The chemical problem at this site is that a binder has to face arginines, carboxylates and exposed aliphatic side chains along one mostly helical surface, with each kind calling for a different partner. The target is a Toprim domain-containing protein, possibly just one domain of it, and the binder is an 86-residue minibinder. All structures and mutation effects here are inferred from computation, not measured.

Target sequence: MTRDSFHGIGRGSSNAEERWHQAAQALAGARLRNRKANAVVLVEGRRDREALEGLGFSGPIEVLNRGWPVDDVLVFLVETYGRRSQVDRGPSVIVLMDWDRTGGRLQANIRRNLESLDVGFDEQLRSVLMRCLKPETRVVEGLSGLVDVLGPLVDMYDD

Starting binder: SVEAYIETAEQLEKANRLFPKYLADLEAERARVAAALAAAGGEDREDTQERLEDVKEDIEILHSNHRRFVEVLIEQLEKLLAEILA

Backbone model:
């Protein structure tokens, strides 16, 4: 696919194809850091991790729901992955809670706690997915149902 | 090392500086939701009560997390000091 077909969408227009390309670009960027920079993705549960693995996230993915208090999960993240990536000095944690009401509360709680622990974290992936994919899913595990479309798009923006 | 000790001490200071800020933010949210509950009627009352319990829980979590983070950072400082003095 050429970049021209990619950018052929009318200016000022918002449509499903444009939204999916933006989501794929964000996923590709996060996936690269996950694979190459040891940037851990923190998700709510096992099915969310499986959805990301299906999109080719082969680096570290940690689940919040593991039978531990949240504070212990976050301390574990700091001890295991550091406060900054040792590879690229960027955020060590990509925080990706669901974008429903419960997920938004969890995201805000984790943001406050990671700031208090002086951890570099990225919320940009979640922000883009929420803006671009809300009509299709409000949860990370819902990406599993979109893999046939998103997977090839993510790969297109990948090296 | 002395550098690591200083860095960890700065991390503890940051945690202690941010905690009262975040607590004040959540207490303000609690007050807003409590006022909304006092004004709520009919079908909105149950939802607003749930929101109030959520904010109360978030405050409890903030306290628990801060206690844990301070504990971890102090433990790290003690370890680093022992290494410097060895």
């Amino acid at each position: 696919m050429t970049r021209d077909s990619f950018h052929g969408i009318g200016r000022g227009s918002s449509n499903a194809e444009e939204r999916w390309h933006q989501a794929a670009q964000a996923l590709a960027g996060a996936r690269l850091r996950n694979r190459k920079a040891n940037a851990v993705v923190l998700v709510e549960g096992r099915r969310d991790r499986e959805a990301l693995e299906g999109l080719g996230f082969s680096g570290p993915i940690e689940v919040l729901n593991r039978g531990w208090p949240v504070d212990d999960v976050l301390v574990f993240l700091v001890e295991t992955y550091g406060r900054r990536s040792q590879v690229d000095r960027g955020p060590s944690v990509i925080v990706l809670m669901d974008w429903d009401r419960t997920g938004g509360r969890l995201q805000a709680n984790i943001r406050r706690n990671l700031e208090s622990l002086d951890v570099g974290f990225d919320e940009q992936l979640r922000s883009v997915l929420m803006r671009c994919l809300k009509p299709e899913t409000r949860v990370v595990e819902g990406l599993s149902g979109l893999v046939d479309v998103l997977g090839p798009l993510v790969d297109m923006y990948d090296d | 090392s002395v550098e690591a000790y200083i860095e960890t001490a700065e991390q503890l200071e940051k945690a202690n500086r941010l905690f009262p800020k975040y607590l004040a933010d959540l207490e303000a949210e609690r007050a807003r939701v409590a006022a909304a509950l006092a004004a709520a009627g009919g079908e909105d009352r149950e939802d607003t009560q749930e929101r109030l319990e959520d904010v109360k829980e978030d405050i409890e979590i903030l306290h628990s997390n801060h206690r844990r983070f301070v504990e971890v950072l102090i433990e790290q400082l003690e370890k680093l000091l022992a290494e410097i003095l060895a």

In the starting model, the binder's first helix lies against target Arg83, Arg112, Glu115 and Asp118. Its second helix runs from target Arg101 and Arg105 toward Asp71, Val75 and Leu117.

Step 1 changes binder Lys14 to Tyr, Tyr22 to Asp and Asn65 to Tyr. Following these mutations, the target is predicted to be bound far worse than by the starting design. On the first helix, Lys14 forms a salt bridge with target Asp118 and Tyr22 hydrogen-bonds to target Glu115, while Asn65 on the second bonds to target Asn113. The variant cannot be placed reliably, and no single mutation can be blamed.

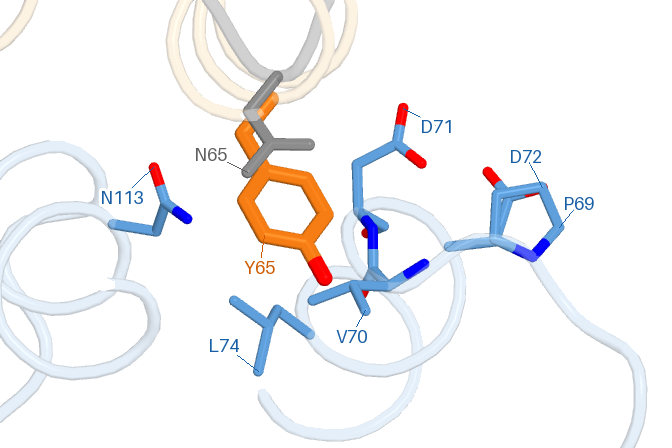
Asn65 to Tyr is overlaid on the earlier pose near target Asp71, Asp72 and Asn113, with the old side chain gray, the new one orange and target residues blue. The close-ups each come from a single predicted structure, whose polar contacts are dashed; some don't hold up in repeat predictions, and the text doesn't count them.

Step 2 changes Glu50 to Asp in the binder's second helix. Following this mutation, the binder is expected to bind much more weakly. Glu50 pairs with target Arg101. Aspartate keeps the charge but is one methylene shorter, so reach may matter, although the modelled complex is too uncertain to confirm that.

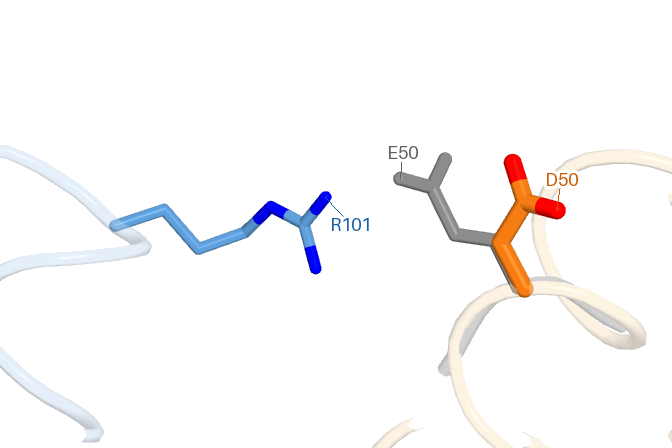
Glu50 to Asp is shown with target Arg101.

Step 3 takes binder Asp58 to Leu on the same helix. If this goes ahead, the starting design is predicted to remain much the better binder. Asp58 forms a salt bridge with target Arg105 and a hydrogen bond with target Asn109. Leucine can make neither, which plausibly explains why no dependable binding arrangement emerges.

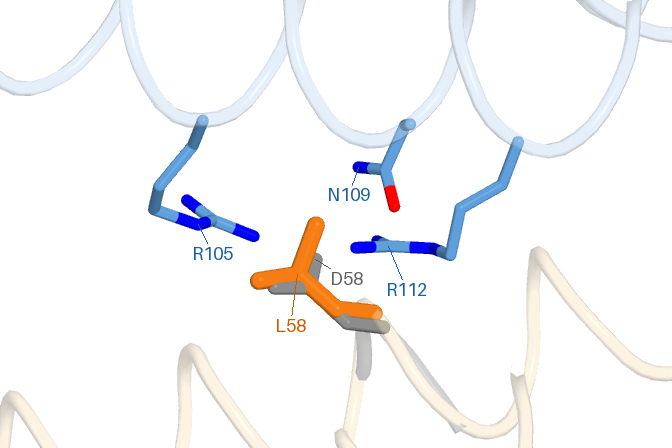
Asp58 to Leu is overlaid on the earlier pose beside target Arg105, Asn109 and Arg112.

In step 4, if Gln11 to Lys is applied to the binder's first helix, predicted binding goes down sharply. Gln11 rests against target Arg83 and hydrogen-bonds to it. Lysine cannot accept that bond and may bring repulsion with nothing to offset it, though the variant's own contacts are unresolved. The starting design stays.

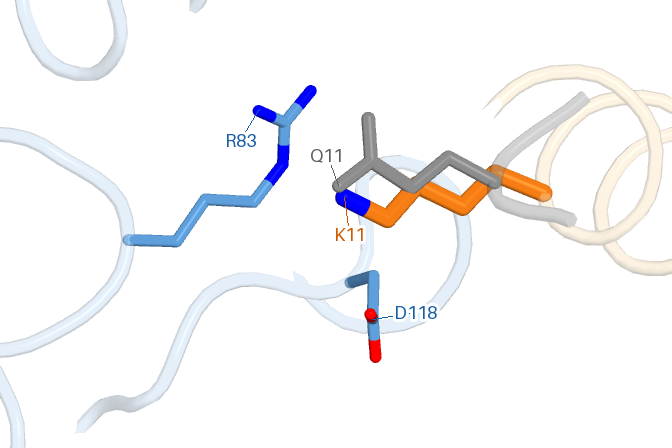
Gln11 to Lys is shown with target Arg83 and Asp118.

Step 5 combines binder Leu18 to Arg, Tyr22 to Asn and Phe69 to Val. Against the target, this variant is computed to perform about on par with the starting design. Arg18 adds a hydrogen bond to the backbone of target Glu115, while Asn22 loses Glu115 but still touches target Arg112. On the second helix, Val69 keeps target Leu117 and trades Asp71, Val75 and Asn113 for Ser116. Gains and losses may cancel, and the set is not kept.

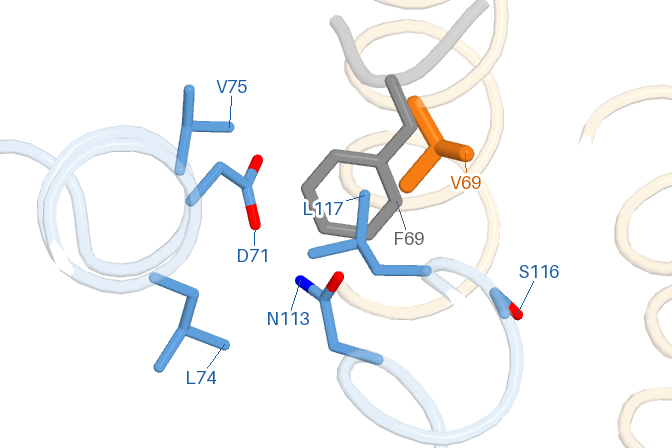
Phe69 to Val is shown among target Asp71, Val75, Asn113, Ser116 and Leu117.

Step 6 changes only binder Phe69, to Ile. What this does, basically, is give predicted binding a large boost. The phenyl ring touches target Asp71, Val75, Asn113 and Leu117, whereas isoleucine keeps just Asn113 and Leu117. A compact branched side chain may let the helix seat better. Elsewhere, binder Asp54 gains a salt bridge to target Arg101, and binder Gln11 stops leaning on target Arg83. This becomes the best design so far.

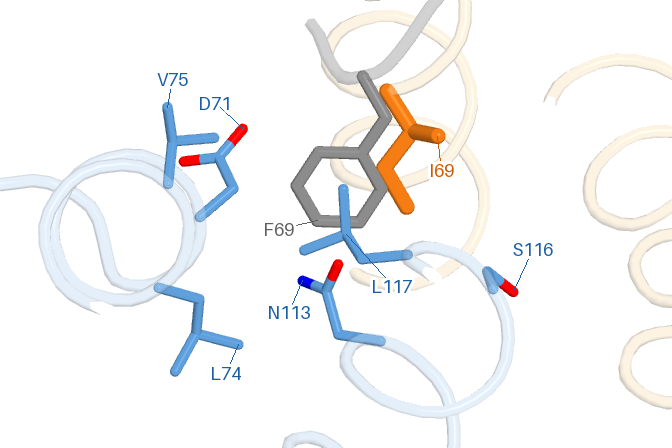
Phe69 to Ile is shown among target Asp71, Val75, Asn113, Ser116 and Leu117.

Step 7 trims Ile61 to Val in the binder's second helix. Following this mutation, the target is expected to be bound about as well as by the best design so far. Either residue only grazes target Asn109. Binder Asp47 loses its salt bridge to target Arg101 at little apparent cost, and Ile61 stays.

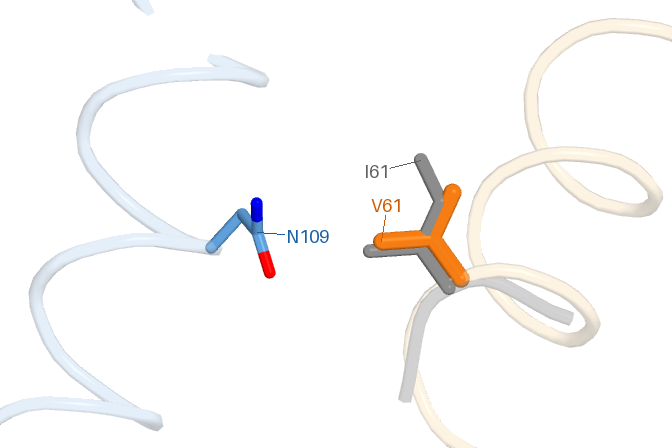
Ile61 to Val is shown beside target Asn109.

Step 8 changes binder Leu18 to Pro, Ile61 to Met and Ile74 to Thr. Following these, the binder is predicted to bind far more weakly. Leu18 sits against target Glu115, but Pro18 merely brushes target Ser116. Met61 settles against target Asn109, and binder position 74 has no lasting contact either way. Proline disrupting the first helix is a likely cause, though it is not tested alone. All three mutations are dropped.

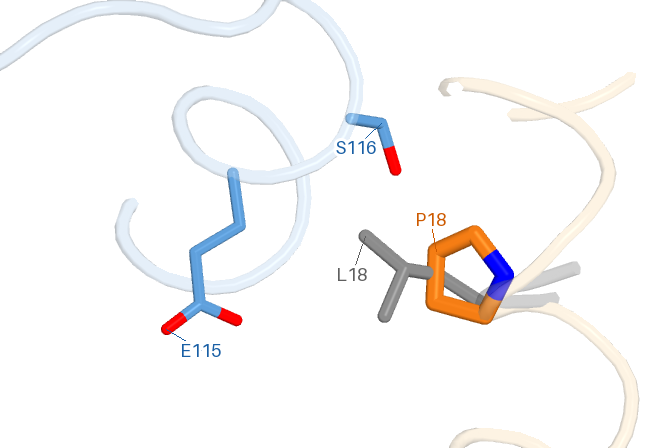
Leu18 to Pro is shown with target Glu115 and Ser116.

Step 9 takes binder Gln11 to Arg. If this goes ahead, the best design so far is predicted to be outperformed. Arg11 gives up the hydrogen bond to target Arg83 and lies against it despite the like charge, while forming a salt bridge with target Asp118. Its long reach and flat, stackable guanidinium may offer what lysine could not, although lysine was tried with Phe69 still present. Arg11 is carried forward with Ile69.

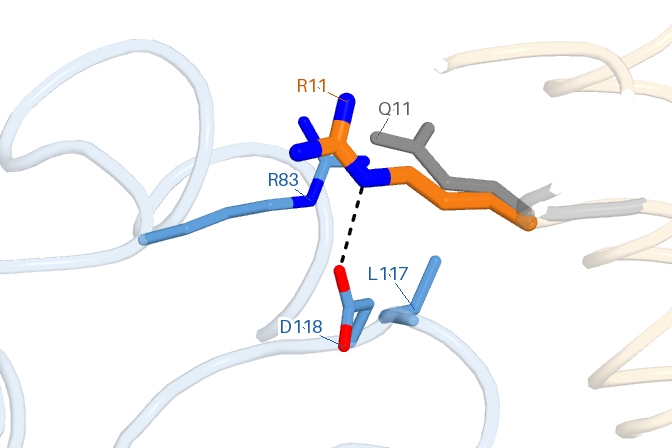
Gln11 to Arg is shown with target Arg83, Leu117 and Asp118.

In step 10, if Gly42 to Glu is applied to the binder, computed binding stays roughly flat. This loop position makes no persistent contact with the target as either residue, so the new carboxylate presumably has nothing to pair with. Gly42 stays.

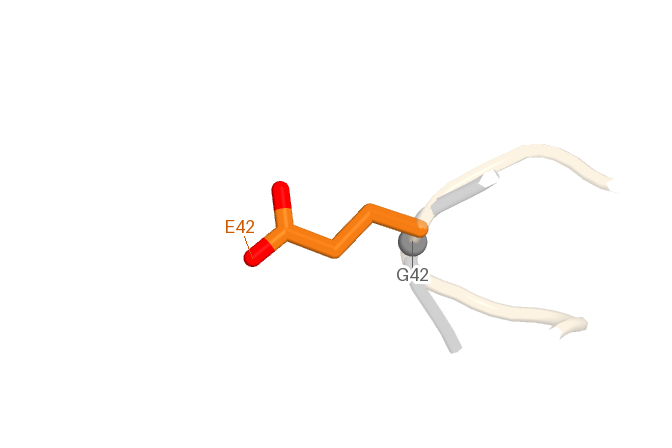
Gly42 to Glu is shown with no target residue near enough to draw.

Step 11 changes Thr48 to Val, Ile69 to Lys and Leu73 to Pro, all in the binder's second helix. Against the target, the variant is predicted to perform far worse than the best design so far. Lys69 hydrogen-bonds to target Asn113 but brings a charged residue against target Leu117. Pro73 loses a faint contact with target Arg83, position 48 remains off the interface, and binder Arg11 lets go of target Asp118. Burying a charge or distorting the helix could each be responsible, and nothing is kept.

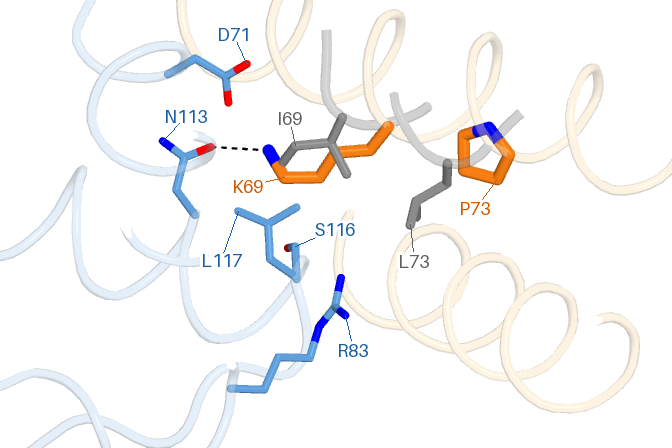
Ile69 to Lys and Leu73 to Pro are shown with target Asp71, Arg83, Asn113, Ser116 and Leu117.

Step 12 tries binder Ile61 to Met alone. What this does, basically, is leave predicted binding about where it was. Met61 only skims target Val70 and Asn109, while binder Asn65 picks up a hydrogen bond to Asn109. This suggests that methionine by itself does not account for step 8. Ile61 stays.

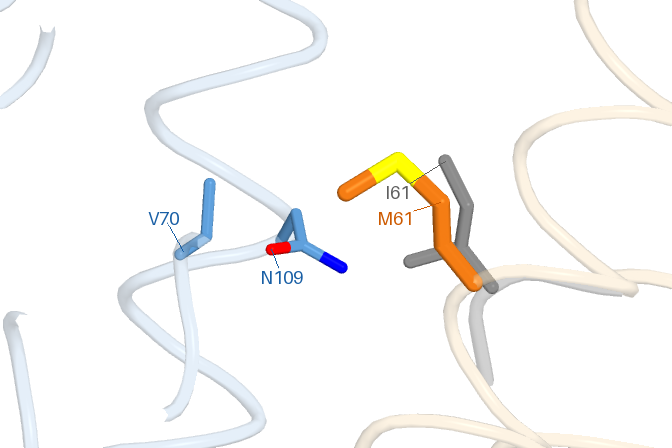
Ile61 to Met is shown with target Val70 and Asn109.

Step 13 changes Ile61 to Asp, Asn65 to Gly and Val72 to Tyr along the binder's second helix. Following these mutations, the target is predicted to be bound better than by the best design so far. Val72 by now hardly reaches target Val75, whereas Tyr72 covers target Val75, Glu79 and Leu117 and hydrogen-bonds to Glu79. A ring tipped with a hydroxyl suits such a greasy patch with an acidic edge. Gly65 gives up target Asn113 but bonds through its backbone to target Asp71, and Asp61 remains marginal.

Elsewhere, binder Ser64 also bonds to target Asp71, binder Glu7 pairs with target Arg83, and binder Arg11 shifts from target Asp118 to the backbone of Leu117. The tyrosine is a tempting explanation, but the credit belongs to the set, and all three are carried forward.

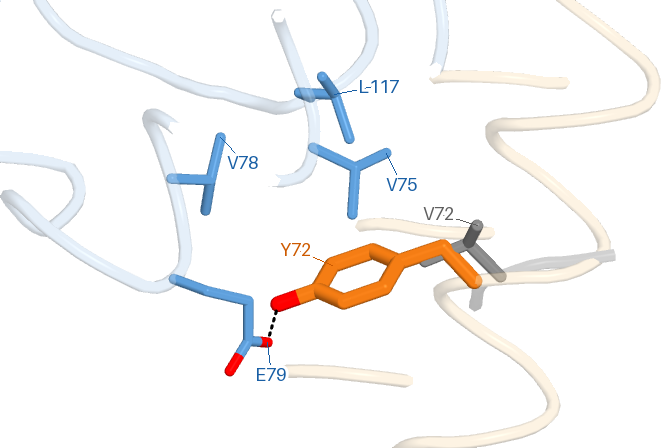
Val72 to Tyr is shown with target Val75, Val78, Glu79 and Leu117.

Step 14 changes binder Arg11 to Trp, Asp54 to Ser and Tyr72 to Val. Following these, the binder is expected to bind more weakly. Trp11 still lies on target Arg83 and hydrogen-bonds to target Asp118, but Ser54 forfeits the salt bridges to target Arg101 and Arg105, and Val72 retains only target Val75. Binder Glu7 also loses Arg83. The cost could come from any of these sites, so the step 13 design stands.

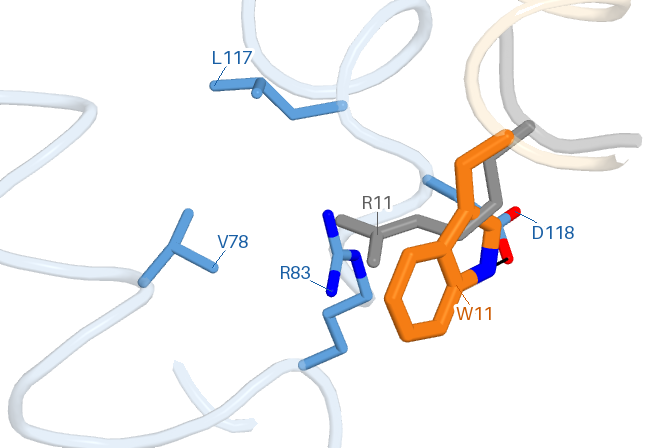
Arg11 to Trp is shown with target Val78, Arg83, Leu117 and Asp118.

Step 15 takes Ser64 to Arg in the binder's second helix. If this goes ahead, the best design so far is predicted to be roughly matched. Ser64 hydrogen-bonds to target Asp71, whereas arginine scarcely meets it despite the opposite charge, and the backbone bond from binder Gly65 disappears too. The contacts do not explain why this costs so little. Ser64 stays.

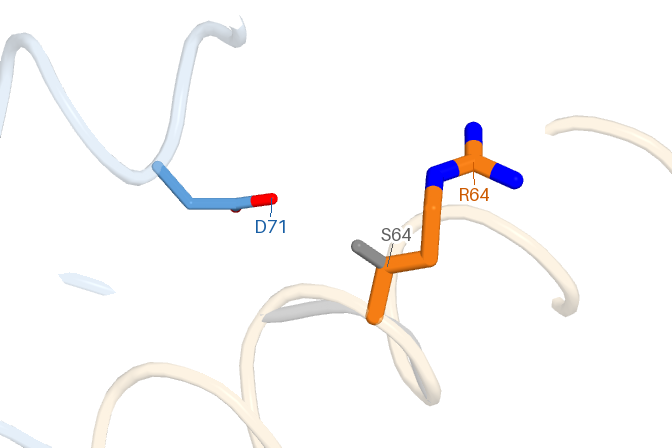
Ser64 to Arg is shown beside target Asp71.

In step 16, if Ile69 to Val is applied to the binder, modelled binding stays about level. Valine keeps target Leu117 and touches Ser116 in place of Asn113, consistent with either branched side chain suiting this spot. It also hints that the other mutations in step 5 masked a benefit from valine, although the backgrounds differ. Ile69 is retained.

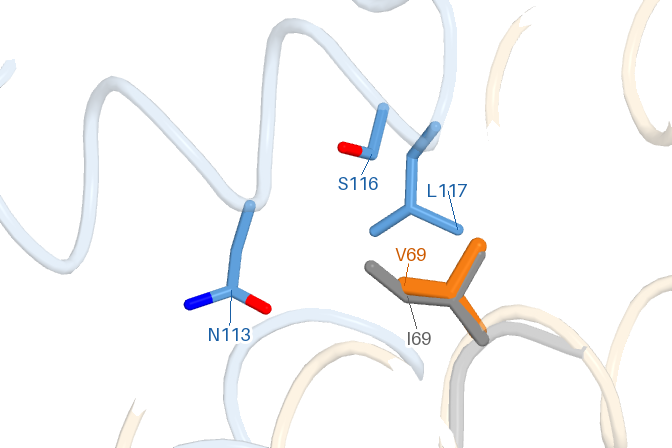
Ile69 to Val is shown with target Asn113, Ser116 and Leu117.

The best design overall is the one from step 13, carrying Gln11 to Arg, Ile61 to Asp, Asn65 to Gly, Phe69 to Ile and Val72 to Tyr. It is predicted to bind far better than the start, with a confidently modelled interface.

Final binder: SVEAYIETAERLEKANRLFPKYLADLEAERARVAAALAAAGGEDREDTQERLEDVKEDIEDLHSGHRRIVEYLIEQLEKLLAEILA

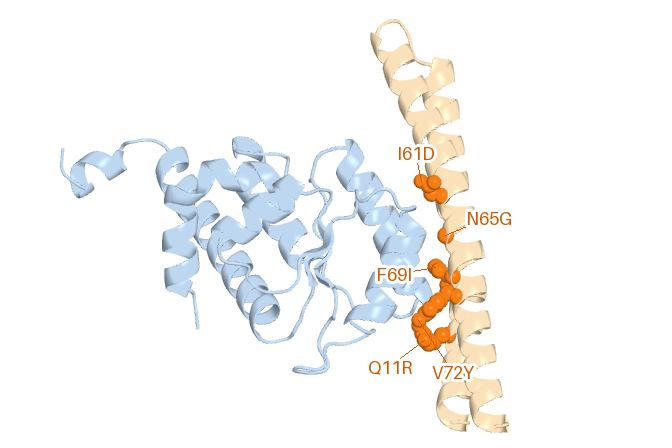
The whole final complex is shown with the target pale blue, the binder pale orange and side chains that differ from the start as orange spheres.

For this target, the predictions favor a compact aliphatic residue, Ile or Val, at binder position 69 against target Leu117. They also favor Arg at binder position 11, near target Arg83. Tyr at binder position 72, spanning target Val75 and Glu79, is supported as part of a set with Asp61 and Gly65. Around these, the preferred design presents an acidic row of Glu50, Asp54, Glu57 and Asp58 to target Arg101 and Arg105. It pairs its own Lys14 and Arg68 with target Asp118 and Asp72, and lays its Leu18, Tyr22 and Leu26 over target Glu115 and Arg112.

Binder positions 42, 61 and 64 look tolerant of the single mutations tried. The predictions argue against shortening Glu50, replacing Asp58 with a hydrophobe, keeping Phe at 69 or putting Lys at 11. With less certainty, since these come in combinations, they also disfavor a charge at 69 and proline within either helix.